The starting design, a helical minibinder of 67 residues, had no settled position on its target, an OsmC family protein from Lactobacillales. All structures and effects described here are a structural model's predictions, plausible but untested.

Target sequence: MELIEDENGLELVHRNGNWVIKKEVGFSPVQTMVASVAACSTYVYQSVLENSNIAYQLHGVEFDYETASEGTVHPVTKINIQFKVTIDEGARERATRGLKLIAKHCPVIQSLADSVVVEEILVFS

Starting binder sequence: DNDFLKHMSRKQQIEWFQREIIVDIETITDIIEHAKNQGGGTPLQKDVIKSLIQMIIELTEEIIELL

This is the structural model for those sequences.
Amino acid sequence: MELIEDENGLELVHRNGNWVIKKEVGFSPVQTMVASVAACSTYVYQSVLENSNIAYQLHGVEFDYETASEGTVHPVTKINIQFKVTIDEGARERATRGLKLIAKHCPVIQSLADSVVVEEILVFS
Amino acid sequence: DNDFLKHMSRKQQIEWFQREIIVDIETITDIIEHAKNQGGGTPLQKDVIKSLIQMIIELTEEIIELL
């Protein structure tokens, strides 16, 4: 993997298009880290639902994060993830319990400091 | 989040945990059936089953403390 520096800032090199890792031009380093948590959580959760024989349609994943207010370095303290899904009413309790399996099976979440809280919720439509 | 549990009676809390055990067993059963139909379990499927077993143990321990 390679970072290059140019007029756009740092770019992560990829044959399908480089990623600009600079706030406002592309995504900041922190935003990229939070997005990797959301993406890993989504892939794990989809695998849980599929292996649990729960029919679903994923419409989108919305996420945000909070940082420490104290000190000169403001690390991430919380990541909030919302899965926007269609799931039959009879399967919603099982789907909701399935959220608890994400952290147990997501290597990106497990690589975070213990102080970082990751919360996942479902938004049904 | 367990705030809603504090408004339940002891009997109601036990019944809540029993229902959650049933849901987790149902999920284990469906994962096993899925693995059988695909000709064997993946490492992820096996690890998820193990996690559900641990969650059931924890729910059972909650019930024991309420008895």

Each binder mutant was made from, and compared with, the reference: the best design up to that point.

With phenylalanine in place of Asp24, in the binder's second helix, the mutant ranked lower and was dropped. An acid had become an aromatic ring, but neither design docked reliably, so no contact could explain the loss.

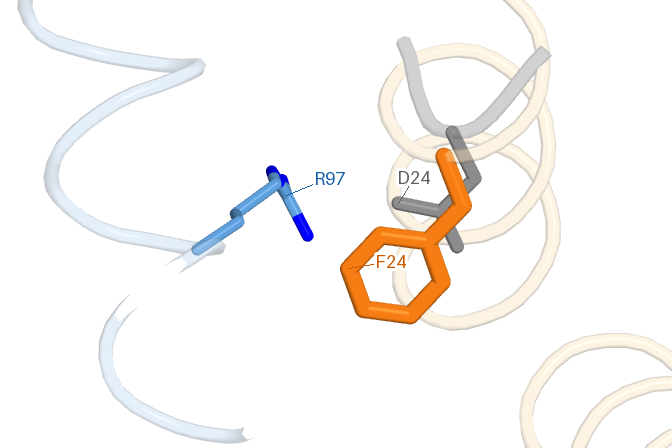
Phenylalanine (orange) in place of Asp24 (gray), with the target's Arg97 in blue. The close-ups each come from a single predicted structure, whose polar contacts are dashed; only those that persist from model to model count as bonds in the text.

Tyrosine in place of Thr27, a turn along the same helix, was predicted to diminish binding. The much bulkier side chain left the binder's placement uncertain, and threonine stayed.

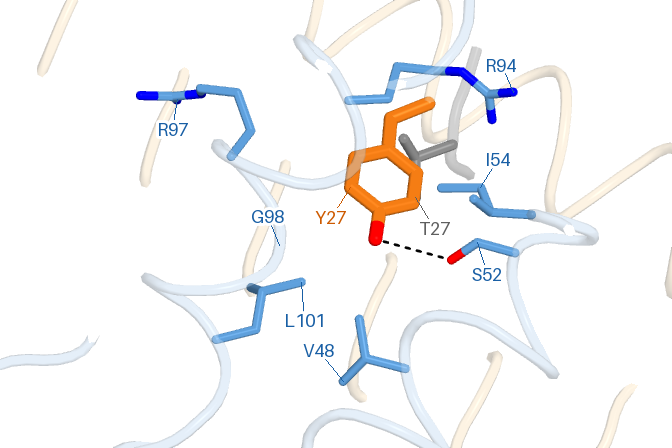
Tyrosine in place of Thr27, with target residues including Ser52, Arg94 and Arg97.

Tyrosine in place of Arg19, earlier in that helix, left the ranking about level. Trading a positive charge for a ring produced no dependable interface, and the mutation was not kept.

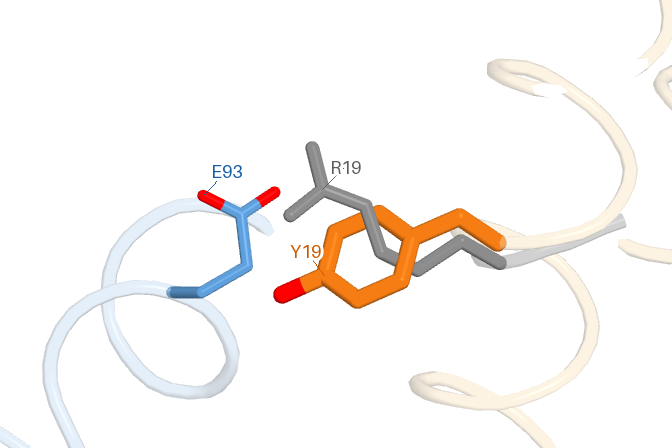
Tyrosine in place of Arg19, with the target's Glu93.

A mutant with aspartate in place of Arg19 and tyrosine in place of Leu44, in the third helix, was expected to be a weaker binder. It too lacked a trustworthy placement, and the effects of charge reversal and added bulk could not be separated. Both were discarded.

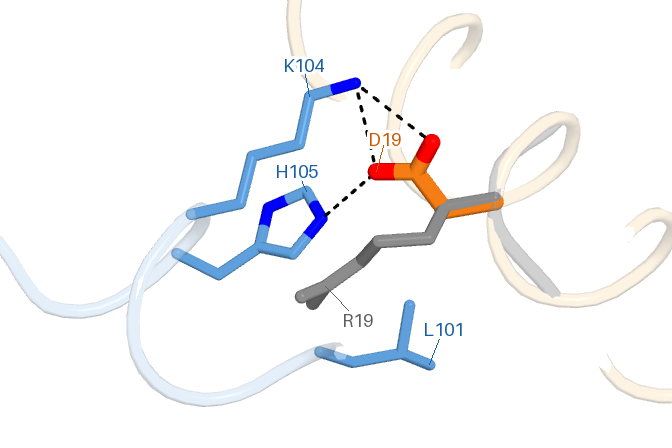
Aspartate in place of Arg19, with the old binder overlaid on the new pose and the target's Leu101, Lys104 and His105.

Glutamate in place of Asp24 made little predicted difference. It preserved the negative charge on a longer side chain, docking remained unresolved, and the starting design was still the reference.

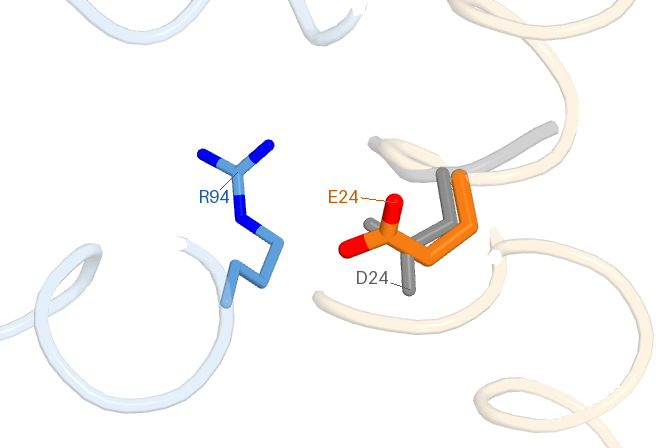
Glutamate in place of Asp24, with the old binder overlaid on the new pose and the target's Arg94.

With leucine in place of Val48, in the third helix, the modelled interaction got stronger. The binder now took a definite position, with Leu48 resting against the target's Asn51, Leu101 and His105. Leucine reaches farther than valine and suits a helix better, either of which may have helped seat it on this partly nonpolar patch. This mutant became the reference.

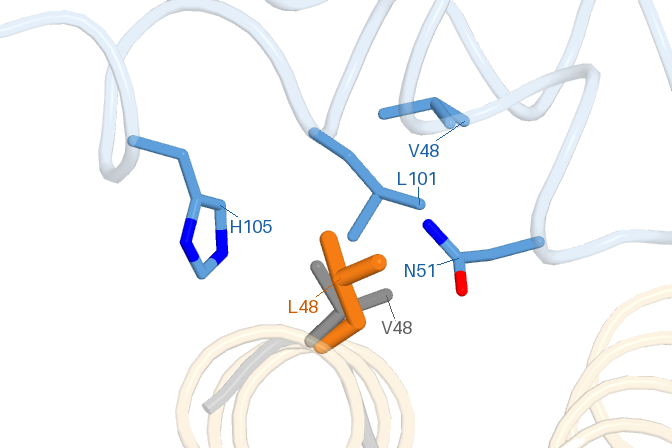
Leucine in place of Val48, with the target's Val48, Asn51, Leu101 and His105.

Glutamine in place of Leu44 ranked about the same and was not adopted. Leucine had only grazed the target's Ser47, Asn51 and His105, whereas the amide hydrogen-bonded to that serine. The binder's Met55 gained contact with target Lys104, but its Leu48 lost target Leu101, so gains and losses may have cancelled.

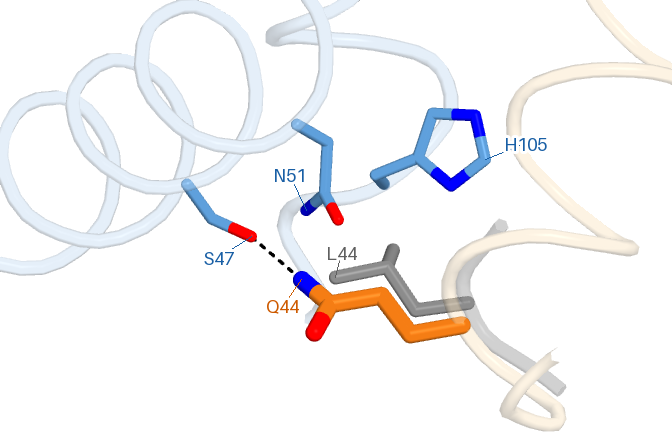
Glutamine in place of Leu44, with the target's Ser47, Asn51 and His105.

Serine in place of Asp47, in the third helix, was predicted to boost binding and was carried forward. Aspartate had scarcely met the target's His105, while serine formed a hydrogen bond to it and the binder's Ser51 lost its own. The binder also brought Leu44 against that histidine and Asp30 against target Asn53, suggesting that the small hydroxyl allowed a closer fit.

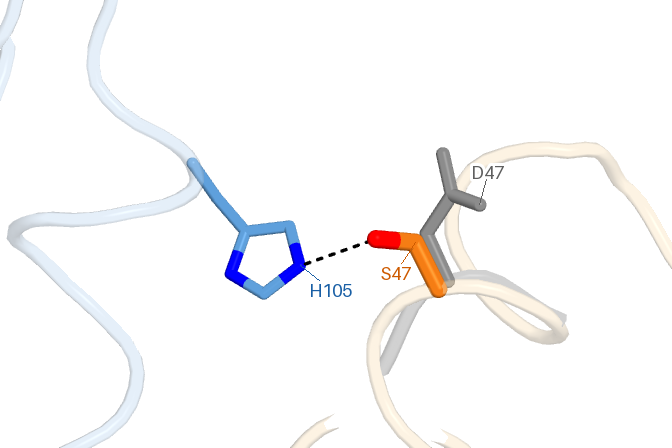
Serine in place of Asp47, with the target's His105.

The predicted effect of lysine in place of Gly40 was neutral. In the loop between the second and third helices, neither residue made lasting contact with the target, and glycine was retained.

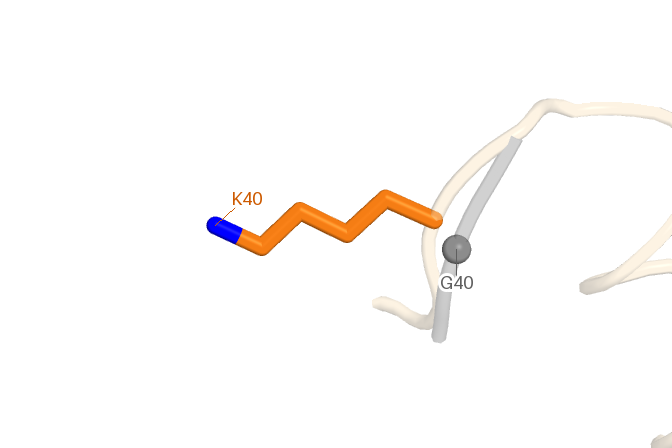
Lysine in place of Gly40, with no target residue near enough to draw.

Phenylalanine in place of Asp24, now in a docked reference, weakened the modelled interaction and was rejected. The ring lay against the target's Arg97, as aspartate had, but could not reproduce its salt bridge. Among other shifts, the binder's Glu20 paired with target Lys100 while its Met55 lost that lysine. The missing charge beside the arginine was the likely cost, consistent with the earlier tolerance of glutamate.

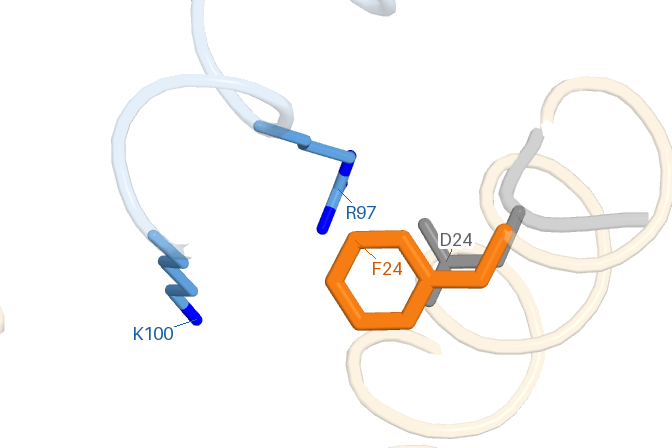
Phenylalanine in place of Asp24, with the target's Arg97 and Lys100.

The mutant with leucine in place of Thr27 ranked far higher and became the reference. Threonine had only brushed the target's Ser52 and Arg94; leucine packed against target Arg94 and Arg97. Arginine carries its charge on a hydrocarbon stalk, and leucine probably covered those stalks well, where the larger tyrosine had ranked lower in the undocked starting design. A like-charge approach between binder Glu20 and target Glu93 also vanished, although the binder lost some packing on target Asn51 and Asn53.

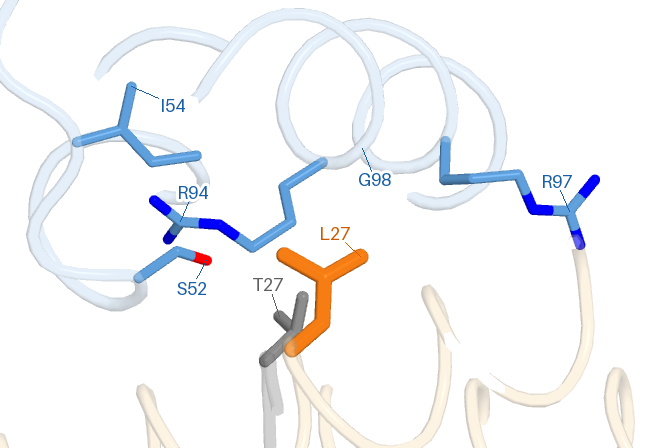
Leucine in place of Thr27, with target residues including Ser52, Arg94 and Arg97.

Serine in place of Leu48, together with tyrosine in place of Leu59, had a strongly negative predicted effect, and neither was kept. Leu48 had lain against the target's Leu101 and His105, while Leu59, farther along the binder's third helix, had hardly reached target Arg97. The mutant no longer docked reliably. Loss of the nonpolar anchor at 48 was a plausible cause, though the tyrosine may have contributed.

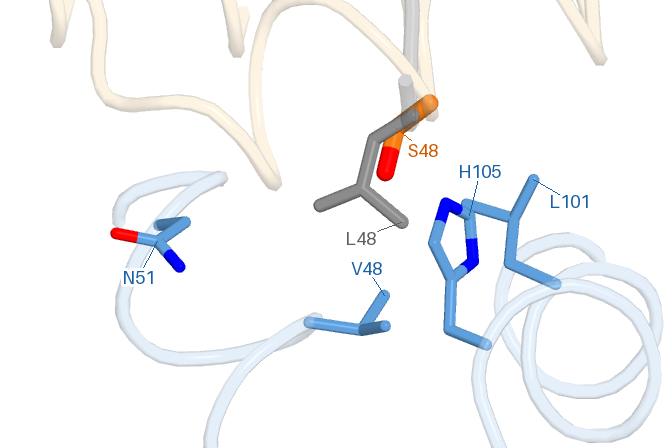
Serine in place of Leu48, with the target's Val48, Asn51, Leu101 and His105.

With proline in place of Val23, the design was expected to be a much weaker binder. Valine had fitted against the target's Glu93, Arg94 and Arg97, and proline lost the Arg94 contact. The binder's Glu20 also stopped packing against target Arg97, while its Met55 began to. Lacking a backbone amide hydrogen, proline probably disturbed the second helix as well. Valine stayed.

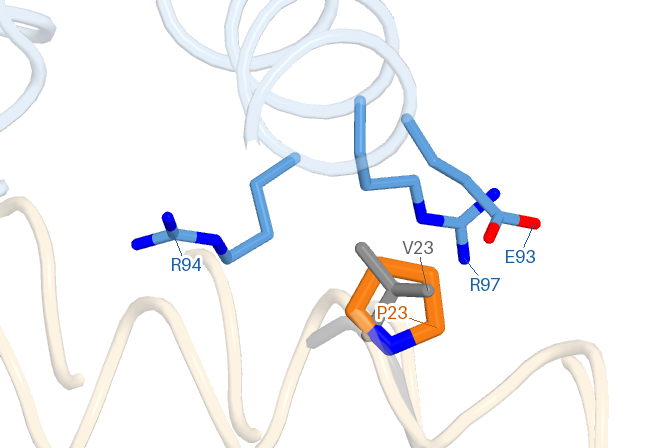
Proline in place of Val23, with the target's Glu93, Arg94 and Arg97.

Methionine in place of Glu20 and aspartate in place of Leu59 together strengthened the modelled interaction, and both entered the reference. Methionine kept glutamate's packing against the target's Arg97 but gave up its salt bridge, while Asp59 formed one where leucine had made only glancing contact. The binder's Met55 also settled against that arginine, and its Arg19 against target Glu93. Moving the acid from the second helix to the third may have surrounded the arginine better, but neither mutation was tested alone.

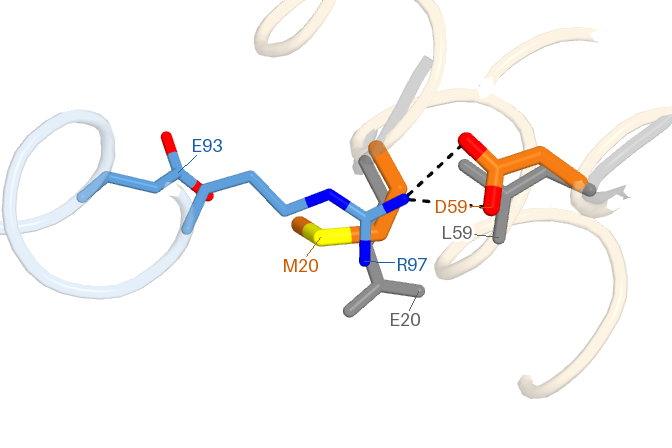
Methionine in place of Glu20 and aspartate in place of Leu59, with the target's Glu93 and Arg97.

Histidine in place of Asp24 was predicted to diminish binding sharply and was dropped. The ring lay against the target's Arg97 and hydrogen-bonded to it, but the salt bridge from position 24 was gone. That arginine also lost its bridge to the binder's Asp59 and its packing with the binder's Met55. Aspartate at 24 thus appeared to hold it in position for other partners.

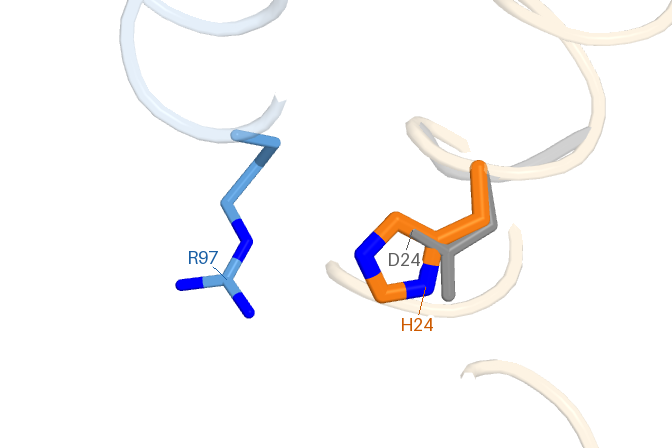
Histidine in place of Asp24, with the target's Arg97.

Histidine in place of Glu33, late in the second helix, left predicted binding essentially unchanged. Either side chain merely skimmed the target's Asn53, which probably gave its chemistry little influence, and the reference stood.

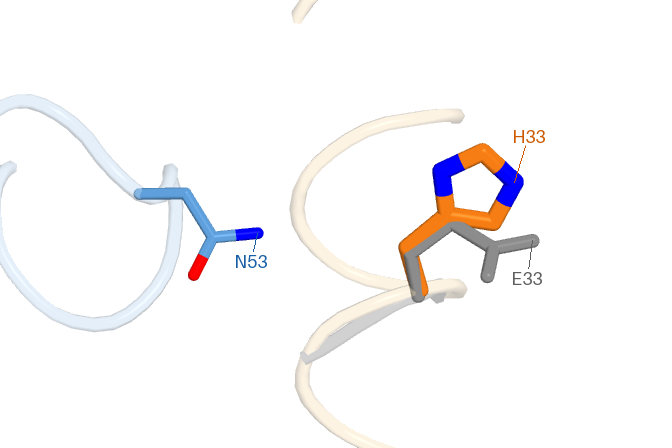
Histidine in place of Glu33, with the target's Asn53.

A mutant carrying lysine in place of His34 and isoleucine in place of Lys36 ranked alongside the reference and was not adopted. Histidine had contacted the target's Asn51 and Asn53, hydrogen-bonding to the latter. The new lysine lay along target Glu50 and Asn51 and bonded to the Glu50 backbone, apparently an even exchange. Position 36 had no steady partner in either form, and a new salt bridge from binder Asp1 to target Lys100 brought no evident net gain.

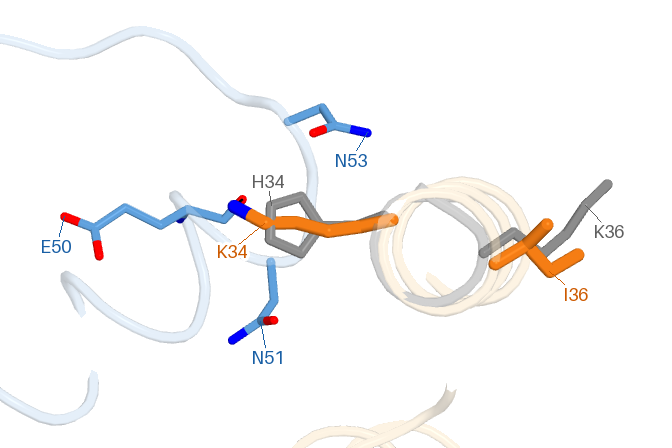
Lysine in place of His34 and isoleucine in place of Lys36, with the target's Glu50, Asn51 and Asn53.

With methionine in place of Leu52, in the third helix, the modelled interaction got weaker, so leucine remained. Both residues pressed against the target's Leu101, and the binder's Leu48 even gained contact with target Asn51. The contacts did not explain the decline, although the more flexible methionine may have been costlier to hold still.

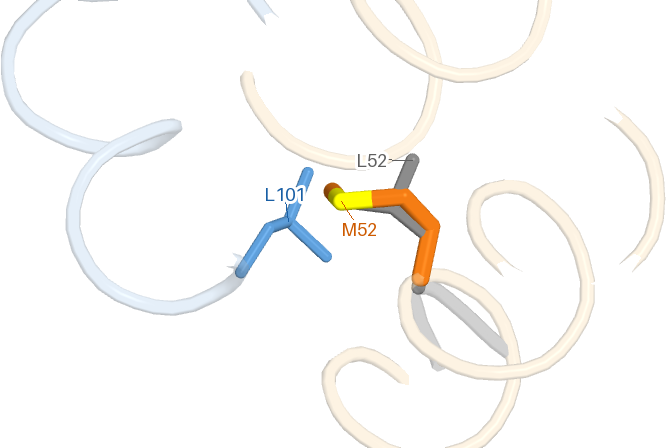
Methionine in place of Leu52, with the target's Leu101.

The best design overall combined Met20, Leu27, Ser47, Leu48 and Asp59. It ranked far above the starting design and had a confidently predicted interface.

Final binder sequence: DNDFLKHMSRKQQIEWFQRMIIVDIELITDIIEHAKNQGGGTPLQKSLIKSLIQMIIEDTEEIIELL

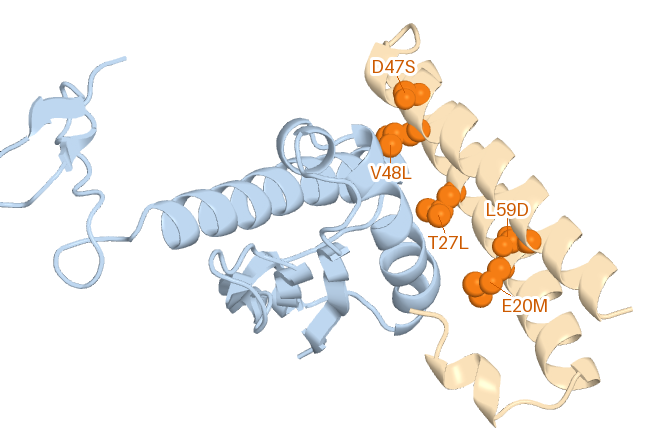
The final complex, with the target pale blue, the binder pale orange and side chains that differ from the start as orange spheres.

The predictions favored a binder that engaged two neighboring patches with its second and third helices. At the target's Arg94 and Arg97, they favored nonpolar side chains for packing (binder Met20, Val23, Leu27 and Met55) and acids for the charges. The binder's Asp24 and Asp59 paired with target Arg97, its Asp30 with target Arg94, and its Arg19 with the nearby target Glu93. At the target's Leu101 and His105, they favored leucines at binder positions 48 and 52 and a small hydrogen-bonding residue at 47. The binder's His34 and Gln45 added hydrogen bonds to target Asn53 and Asn51, respectively.

Binder positions 33, 34, 36, 40 and 44 accepted the substitutions in the neutral mutants without predicted benefit. The predictions disfavored a ring instead of the acid at 24, proline at 23, methionine at 52 and, in the starting design, tyrosine at 27. They also disfavored two combinations: aspartate at 19 with tyrosine at 44, and especially serine at 48 with tyrosine at 59.